Variants of a nanobody against a class I SAM-dependent methyltransferase

The target is a class I SAM-dependent methyltransferase from Arthrobacter, possibly one domain of it.

Target sequence: MQENPTHQHDPQESEPPAPPHEFWDGFYRERTQVWSGNPNALLVREVEGLNPGTAFELGCGEGADAVWLAKKGWEVTGMDISAVALERAAAHARDAGVDNLVTLLEADLAEWSATDPGTCPGYDLVCAQYLHSPTELPRNAILLRAVAAVAPRGRLLVVGHQDFPPWGRHPAPDPALPTAGELAEELGLVAAGWIIETAEAIPRTVQGPEGQEAVVHDNVLLAQRGA

Starting nanobody: QVQLQESGGGLVQPGGSLRLSCAASGSDFSNYPLGWYRQPPGKQREWVATIFTLFRQFYADSVKGRFAISRDNAKNTVYLQMNDLKPEDTAVYYCNAQRIKSNSWGQGTQVTVSS

Computed backbone of the complex, before any changes:
């Protein structure tokens, strides 16, 4: 079905010389719709059994996951650096009849903190789906600040790439991405007594532009904060 | 275009109470989370409390059990009931809403807790 991950900024793009907001606005503007409009399957798998509350989505893009969460009764705050993506997300929320449950904030995640105006450390679910970028993105620093936004007994969900196919371009030449278990340790969750509910590598077969096939892995981390 | 008017501040003795109000004009806030913030003398602005559109409430540890946030959507207004006030609660208090792209602030309302 849809192969492009939702929420993420496309890691296949060349390294941009422009500031991140200009890069992503241009990226979205060149396309009428970047993502499928469907929620990410791993988000659905991990969240559909949870009782709805407040949710915060880092890098919400065109809003597919935010709208899905809102349809399930979550009160969602979505954040993205691209005003173009957020305008589309707002339209999708209105079309779905859930705009009263979706709040969209334009901000640079690299400079955001949970206590900044517009958010709070009071989310029952904080999620980041494919938070990867060819622009400079301090992913671990952003995720550490996302940990601070999780309410007591709330959950952190991180879904992302673990590896990439041998073809195409990758995000900037950074070190190998951590496994879900390594990420949980890097974020200090285990040491702080969080319950790790899911830490998995999920295989997915992908096809390249010349008919090649490879198996890649997405990782999923779902962790619950203590009281 | 959005105008925020905080009110209800004043001078109060330790242990006293105040109720702050913040009315918004120029836009409807009923569908957005609303928050209170404060800037103590010589310090950075800090988060105090948030109330979501479905009335879930969250508070900074320093004010839990003493402060209560509420909203009246018909009046486009958010309130902060402050009980058992302490000298460290002295600050200019501001409201804000999660719909605003830029971090626009009103004038704030001064709360001074002093014997």

Every structure and every outcome here is computed, not measured at the bench. Residues are numbered sequentially along each chain, not by an antibody scheme.

Problem 1. In the starting design, the best design so far, Phe52 in CDR2 lies against the target's Thr54, Glu75, Cys120 and Tyr123. Pro33 in CDR1 only grazes Glu75 and Thr103, and Lys101 in CDR3 only grazes Ala83 and Glu106. What does Pro33Thr/Phe52Tyr/Lys101Gly do?

Solution. Computed binding goes down sharply, and the starting design stays the best. The model settles on no reliable pose, so there are no new contacts to read. Phe52 has the most contact at stake, and tyrosine's added hydroxyl may suit that spot poorly, but the three substitutions are not separated.

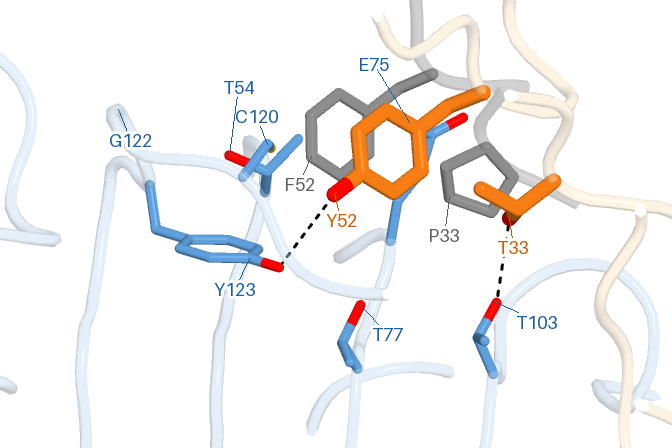
Pro33Thr and Phe52Tyr near target residues Thr54, Glu75, Thr103 and Cys120, with the old side chains gray, the new ones orange and the target's residues blue. In every panel, a dashed line is a polar contact in that particular model; the text follows the consensus of the predictions, so the two can differ.

Problem 2. Thr53 in CDR2 bonds to the target's Glu75 through both its backbone and its side chain. Its neighbor Leu54 makes a backbone hydrogen bond to Glu75 and rests on Leu101. How does Thr53Pro/Leu54Val fare?

Solution. There is a large fall in computed binding, and the variant is not carried forward. Its placement on the target is too uncertain to give contacts. Proline has no side-chain hydroxyl, so the side-chain bond to Glu75 cannot form, which probably hurts. Valine's share is unknown.

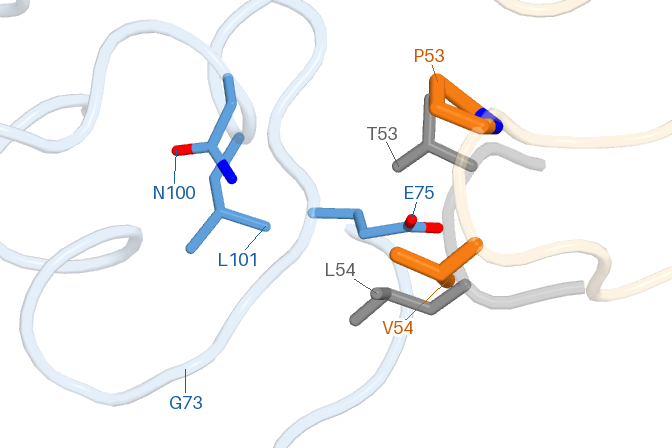
Thr53Pro and Leu54Val near target residues Gly73, Glu75, Asn100 and Leu101.

Problem 3. Tyr32 in CDR1 just reaches the target's Thr103. Phe52 covers Thr54, Glu75, Cys120 and Tyr123, while Leu54 bonds to Glu75 through its backbone and sits against Leu101. What follows from Tyr32Ile/Phe52Met/Leu54Lys?

Solution. Again computed binding drops a long way, and the best design so far is unchanged. No trustworthy pose emerges. One plausible cause is that lysine puts a charge where leucine met the nonpolar Leu101, though the other two substitutions could matter as much.

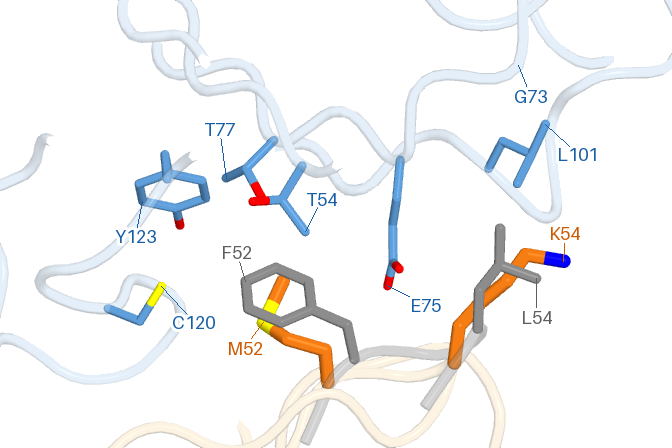
Phe52Met and Leu54Lys near target residues Thr54, Glu75, Leu101, Cys120 and Tyr123.

Problem 4. Phe52 and Thr53 keep the contacts already described, and Arg99 in CDR3 lightly touches the target's Thr103. Does Phe52Ile/Thr53His/Arg99Val improve on the best design so far?

Solution. No: computed binding goes down by a wide margin, and the variant is dropped. The predicted pose is unreliable. Isoleucine is nonpolar like phenylalanine but smaller and without a ring, so it may cover less of the target. The contacts cannot say how much His53 or Val99 adds to the loss.

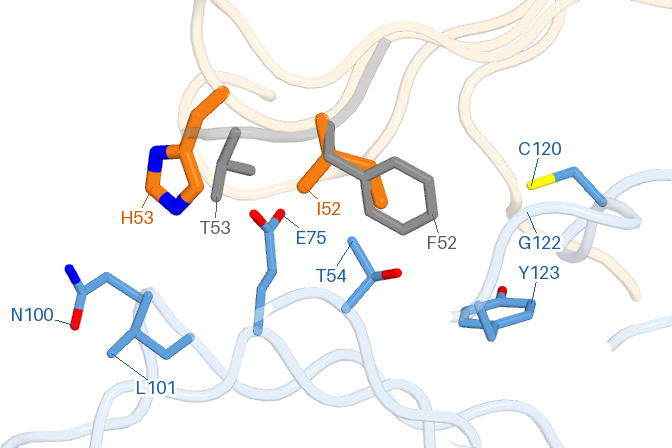
Phe52Ile and Thr53His near target residues Thr54, Glu75, Cys120 and Tyr123, with the variant laid onto the earlier design's pose.

Problem 5. Phe58 in CDR2 lies on the target's Gly122 and Ala151, and Asn103 in CDR3 skims Pro117. With Phe52 also changed, what becomes of Phe52Trp/Phe58His/Asn103Arg?

Solution. The fall in computed binding is large, and the best design so far stands. Here the model does give contacts. Trp52 keeps Thr54, Glu75 and Tyr123 but loses Cys120. His58 meets Thr54 and hydrogen-bonds to the backbone of Gly122, while Arg103 finds no lasting partner. The binder's Arg56 trades its salt bridge with Asp124 for one with Glu75. Tryptophan's extra bulk may fit poorly beside Cys120, yet the contacts do not fully explain so big a drop.

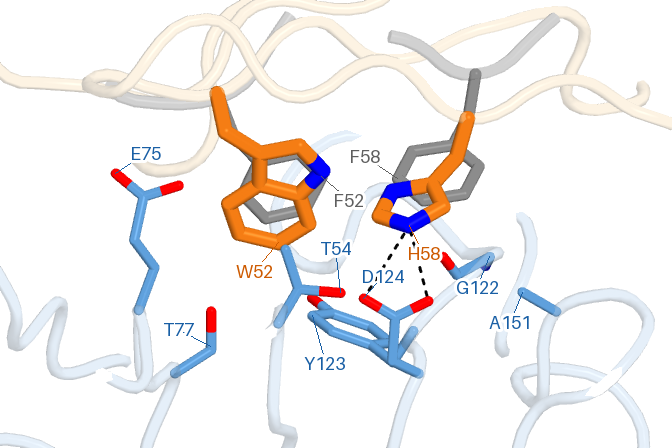
Phe52Trp and Phe58His near target residues Thr54, Glu75, Gly122, Tyr123 and Ala151.

Problem 6. Phe52 sits on Thr54, Glu75, Cys120 and Tyr123 of the target, Thr53 bonds twice to Glu75, and Asn103 skims Pro117. What does Phe52Tyr/Thr53Val/Asn103Arg do?

Solution. Computed binding falls heavily, so nothing is carried forward. The model cannot place this variant with confidence. Valine is close to threonine in size but has no hydroxyl, so the side-chain bond to Glu75 is lost, a likely part of the cost.

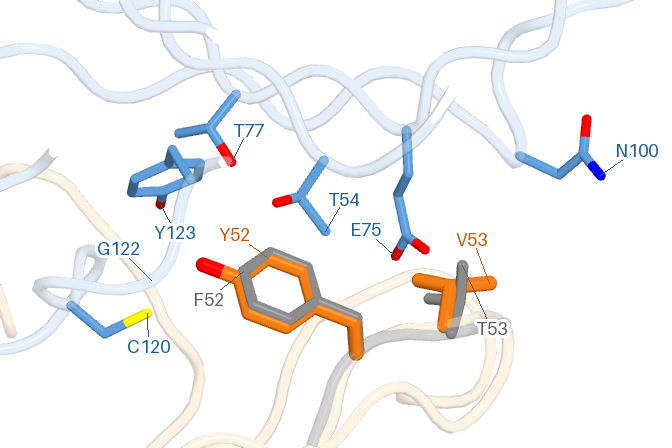
Phe52Tyr and Thr53Val near target residues Thr54, Glu75, Cys120 and Tyr123, with the variant laid onto the earlier design's pose.

Problem 7. Leu54 joins Glu75 by its backbone and rests on Leu101 of the target. Lys101 and Asn103, both in CDR3, make only faint contact, the first with Ala83 and Glu106, the second with Pro117. Where does Leu54Pro/Lys101Thr/Asn103Lys lead?

Solution. It leads to a much lower computed binding, and the best design so far is kept. The binder now sits differently on the target. Thr101 rests on Glu106, but Pro54 and Lys103 hold nothing steadily. The loss of Leu54's contacts may contribute, although the changed pose makes cause and effect hard to separate.

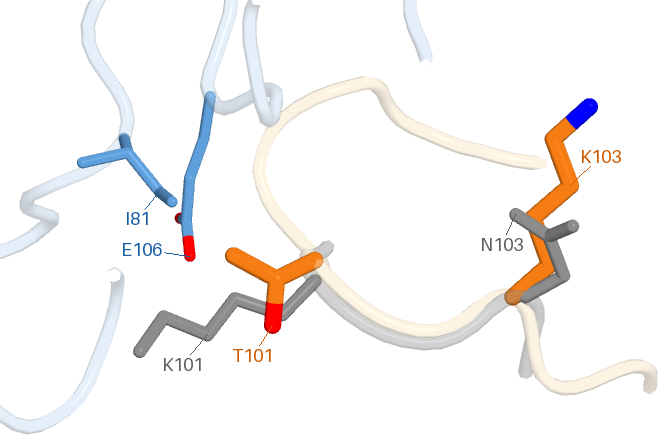
Lys101Thr and Asn103Lys near target residues Ile81 and Glu106, with the old binder laid onto the new pose.

Problem 8. Gln98 in CDR3 uses its side chain to bond to the target's Thr77 and to the backbone of Gly118, which it also lies against. Phe52 has its usual four neighbors. What is the effect of Phe52His/Gln98Thr?

Solution. The variant loses a great deal of computed binding and is set aside. No dependable pose is found. Threonine is shorter than glutamine and may not reach both of its partners, but His52 is a second possible cause.

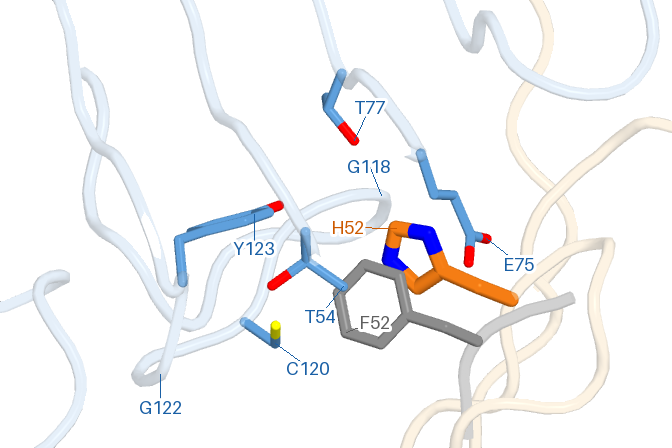
Phe52His near target residues Thr54, Glu75, Cys120 and Tyr123.

Problem 9. Asn31 in CDR1 rests on the target's Asn100, Thr50 in CDR2 on Cys120, and Phe58 on Gly122 and Ala151. Can Asn31Glu/Thr50Val/Phe58Val do better?

Solution. It does far worse in computed binding, and the best design so far remains in place. The pose is too doubtful to interpret. Valine is much smaller than phenylalanine, so position 58 probably covers less of Gly122 and Ala151. The parts played by Glu31 and Val50 stay open.

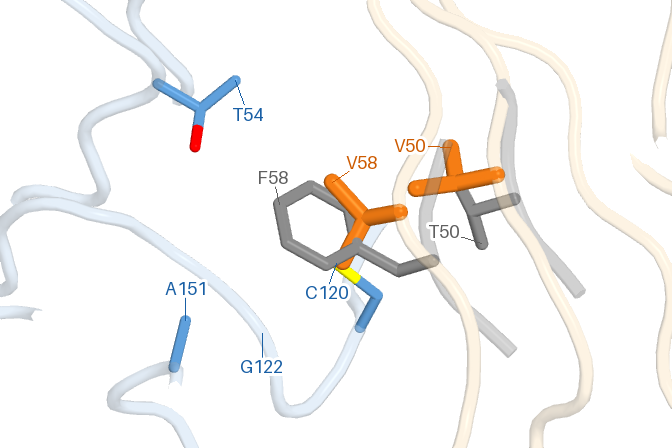
Thr50Val and Phe58Val near target residues Thr54, Cys120, Gly122 and Ala151.

Problem 10. The same Asn31 and Phe58 contacts are in play, together with Phe52 on Thr54, Glu75, Cys120 and Tyr123 of the target. How does Asn31Gln/Phe52Leu/Phe58His compare?

Solution. Computed binding is sharply down, and the substitutions are not kept. No firm pose comes out of the model. Leucine is smaller than phenylalanine and has no ring, so contact around position 52 may shrink. Which substitution costs most cannot be told.

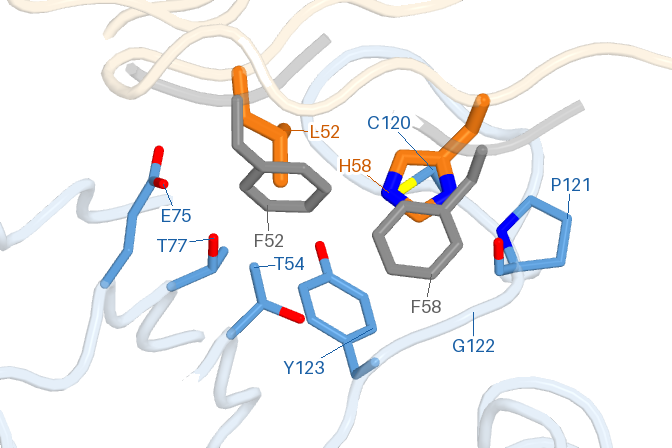
Phe52Leu and Phe58His near target residues Thr54, Glu75, Cys120, Gly122 and Tyr123.

Problem 11. Pro33 grazes the target's Glu75 and Thr103, while Gln98 bonds to Thr77 and to the backbone of Gly118. What happens with Pro33Arg/Gln98Glu?

Solution. Down goes computed binding, by a large amount, and the best design so far holds. The model offers no pose to rely on. Glutamate swaps a neutral amide for a negative charge, which may spoil the bonds glutamine made. Arg33 could also be at fault.

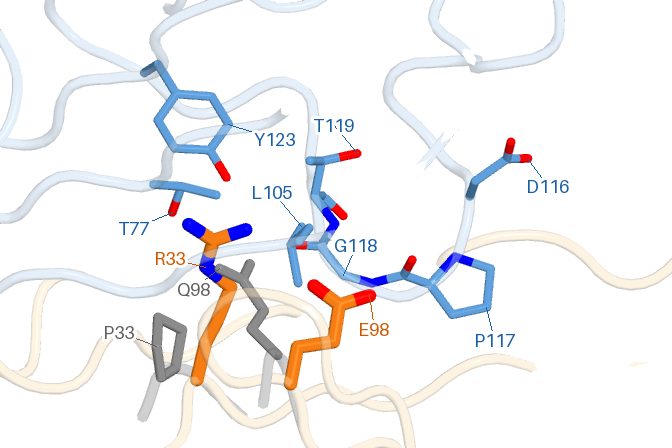
Pro33Arg and Gln98Glu near target residues Thr77, Asp116, Gly118 and Thr119.

Problem 12. Ile100 in CDR3 has no steady contact with the target, and its neighbor Lys101 only brushes Ala83 and Glu106. What does Ile100Leu/Lys101Leu change?

Solution. Computed binding goes up clearly, and this variant becomes the best design so far. The pose shifts. Leu100 now lies against Ala90, Arg94, Asp99 and Val102, and its backbone pairs with those of Val102 and Leu104. Leu101 sits on Leu86, Glu87, Ala90 and Leu104. Gln98 gives up its side-chain bonds to Thr77 and Gly118 but gains a backbone bond to Thr103. Nonpolar leucines probably suit this largely nonpolar patch, though the two are not tested apart.

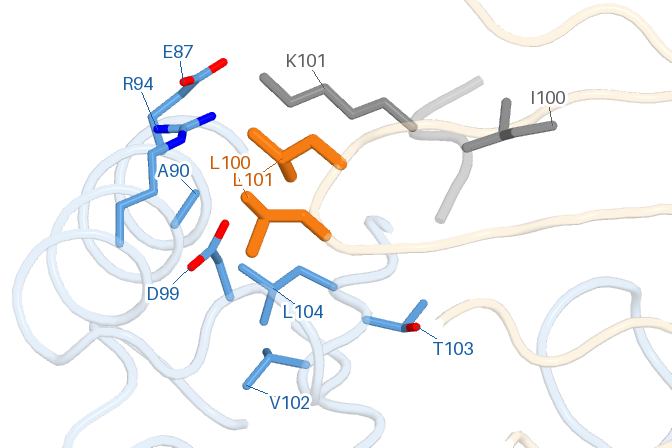
Ile100Leu and Lys101Leu near target residues Glu87, Ala90, Arg94, Val102 and Leu104, with the old binder laid onto the new pose.

Problem 13. In the shifted pose, Phe58 lies on the target's Cys120, Gly122 and Ala151. Arg99 forms a salt bridge with Glu75, bonds to Thr103 and rests on Asn100, Leu101 and Val102. Pro33 still only grazes Glu75 and Thr103. What does Pro33Val/Phe58Arg/Arg99Tyr do to this best design so far?

Solution. There is a clear rise in computed binding, and all three substitutions are carried forward. Arg58 bonds to Thr54 and the backbone of Gly122 and forms a salt bridge with Asp124. Tyr99 bonds to Asp99 and lies against it, while Val33 barely meets Thr103. Leu54 regains Leu101. The charge pairing of Arg58 with Asp124 may help, but the gain belongs to the three together.

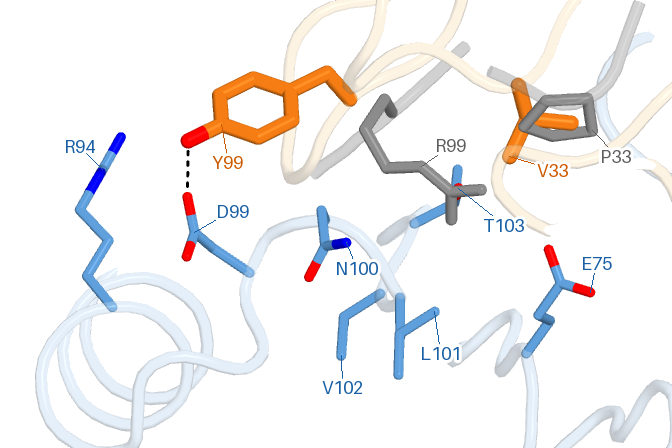
Pro33Val and Arg99Tyr near target residues Glu75, Asp99, Asn100, Leu101 and Thr103.

Problem 14. Phe52 now sits on the target's Thr54, Glu75 and Cys120. Arg56 in CDR2 forms a salt bridge with Glu75, bonds to the backbone of Pro52 and covers Gly53 and Thr54. Tyr99 holds Asp99. What comes of Phe52Asp/Arg56Tyr/Tyr99Leu?

Solution. Computed binding collapses, and the best design so far is retained. No believable pose is returned. Asp52 would bring a negative charge near the negative Glu75 just as Arg56's positive charge disappears, a likely but unisolated cause.

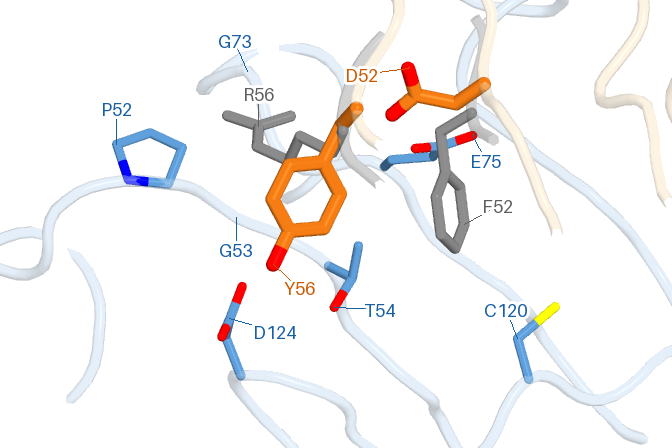
Phe52Asp and Arg56Tyr near target residues Pro52, Thr54, Glu75 and Cys120.

Problem 15. Gln98 lies on the target's Thr103 and Gly118 and bonds to the backbone of Gly118. Leu101 covers Leu86, Glu87 and Leu104. Is Gln98Leu/Leu101Phe an improvement?

Solution. It is not: computed binding goes down plainly, though less drastically than in many other variants, and the substitutions are dropped. Leu98 keeps its two neighbors but not the hydrogen bond, which its nonpolar side chain cannot make. Phe101 loses Leu86 and gains Ala90. The missing bond may explain the loss, but Phe101 is not ruled out.

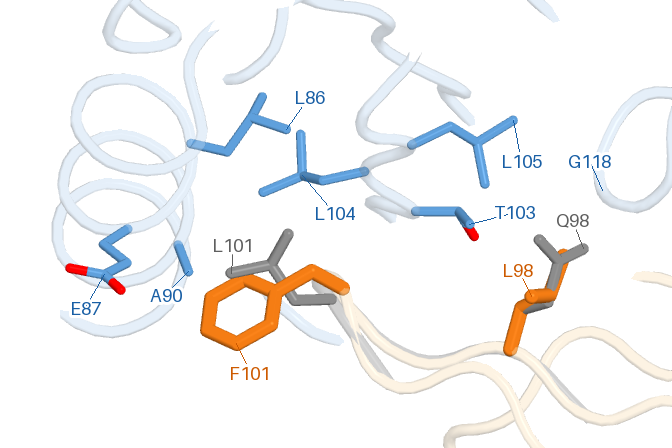
Gln98Leu and Leu101Phe near target residues Leu86, Glu87, Ala90, Leu104 and Gly118.

Problem 16. Leu54 bonds to Glu75 by its backbone and rests on Glu75 and Leu101 of the target. Leu100 lies among Ala90, Arg94, Asp99 and Val102, with backbone pairing to Val102 and Leu104. What does Leu54His/Leu100Trp do?

Solution. Computed binding falls steeply, leaving the best design so far as it was. The model has no secure pose for it. Tryptophan is far bulkier than leucine and may not fit where Leu100 sat, but His54 may share the blame.

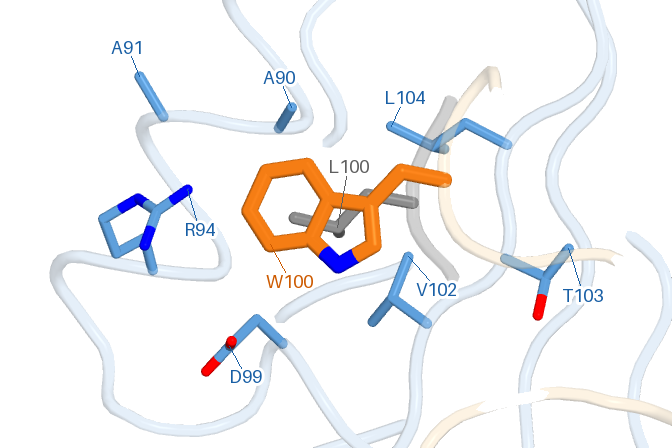
Leu100Trp near target residues Ala90, Arg94, Asp99, Val102 and Leu104.

Problem 17. Arg56 has its salt bridge with the target's Glu75, its bond to the backbone of Pro52, and its contacts with Gly53 and Thr54. Leu101 lies on Leu86, Glu87 and Leu104. What is the result of Arg56His/Leu101Met?

Solution. Computed binding stays about level, so the best design so far is not replaced. His56 rests on Thr54 and Glu75 without the salt bridge or the bond to Pro52. Met101 keeps Leu101's neighbors and adds Ala83. A loss at 56 may be offset by a gain at 101, or neither may matter much.

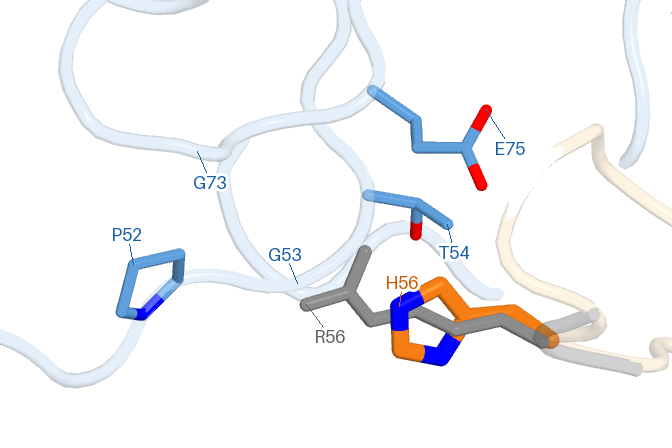
Arg56His near target residues Pro52, Gly53, Thr54 and Glu75.

The best design overall is therefore the variant from Problem 13. It differs from the start by Pro33Val, Phe58Arg, Arg99Tyr, Ile100Leu and Lys101Leu, and its computed binding is far above the starting design's.

Final sequence: QVQLQESGGGLVQPGGSLRLSCAASGSDFSNYVLGWYRQPPGKQREWVATIFTLFRQRYADSVKGRFAISRDNAKNTVYLQMNDLKPEDTAVYYCNAQYLLSNSWGQGTQVTVSS

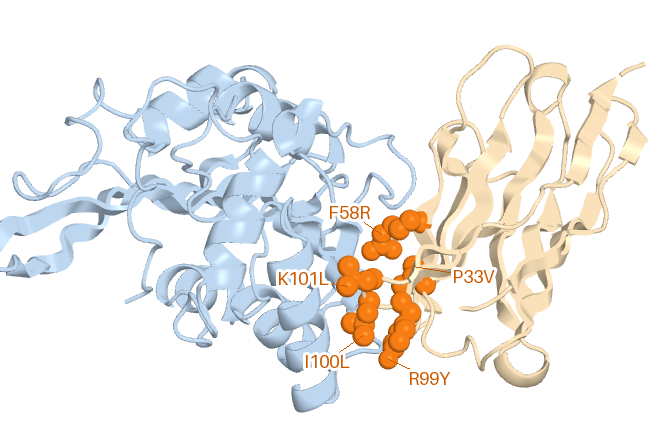
The whole final complex, with the target pale blue, the binder pale orange and the side chains that differ from the start shown as orange spheres.

What does this target want from a binder? The predictions favor nonpolar side chains of moderate size at binder positions 100 and 101, against the target's Leu86, Ala90, Val102 and Leu104. Leucine serves at both, and methionine at 101 appears in a variant that holds level. Tryptophan at 100 and phenylalanine at 101 appear only in variants that lose.

In CDR2, they favor keeping Phe52 against Thr54, Glu75 and Cys120. Polar, charged, smaller and larger replacements all occur in losing variants, though never alone. Thr53 and Leu54 are also best left as they are, since every variant that changes either one falls sharply. Thr53 offers a hydroxyl to Glu75, and Leu54 a nonpolar side chain to Leu101.

Positive charge suits the region of Glu75 and Asp124. Arg58 arrives with a gain, while histidine or valine at 58 appears only in losses. Arg56 pairs with Glu75, but histidine there comes at no clear cost. Tyr99 fits beside Asp99, whereas valine and leucine at 99 appear in losing variants. At 98, glutamine's neutral, hydrogen-bonding side chain is favored over threonine, glutamate or leucine.

The things to avoid are negative charge near Glu75, loss of the polar group at 53 or 98, and excess bulk at 100. Because every variant combines substitutions, these are leanings for each position, not proofs.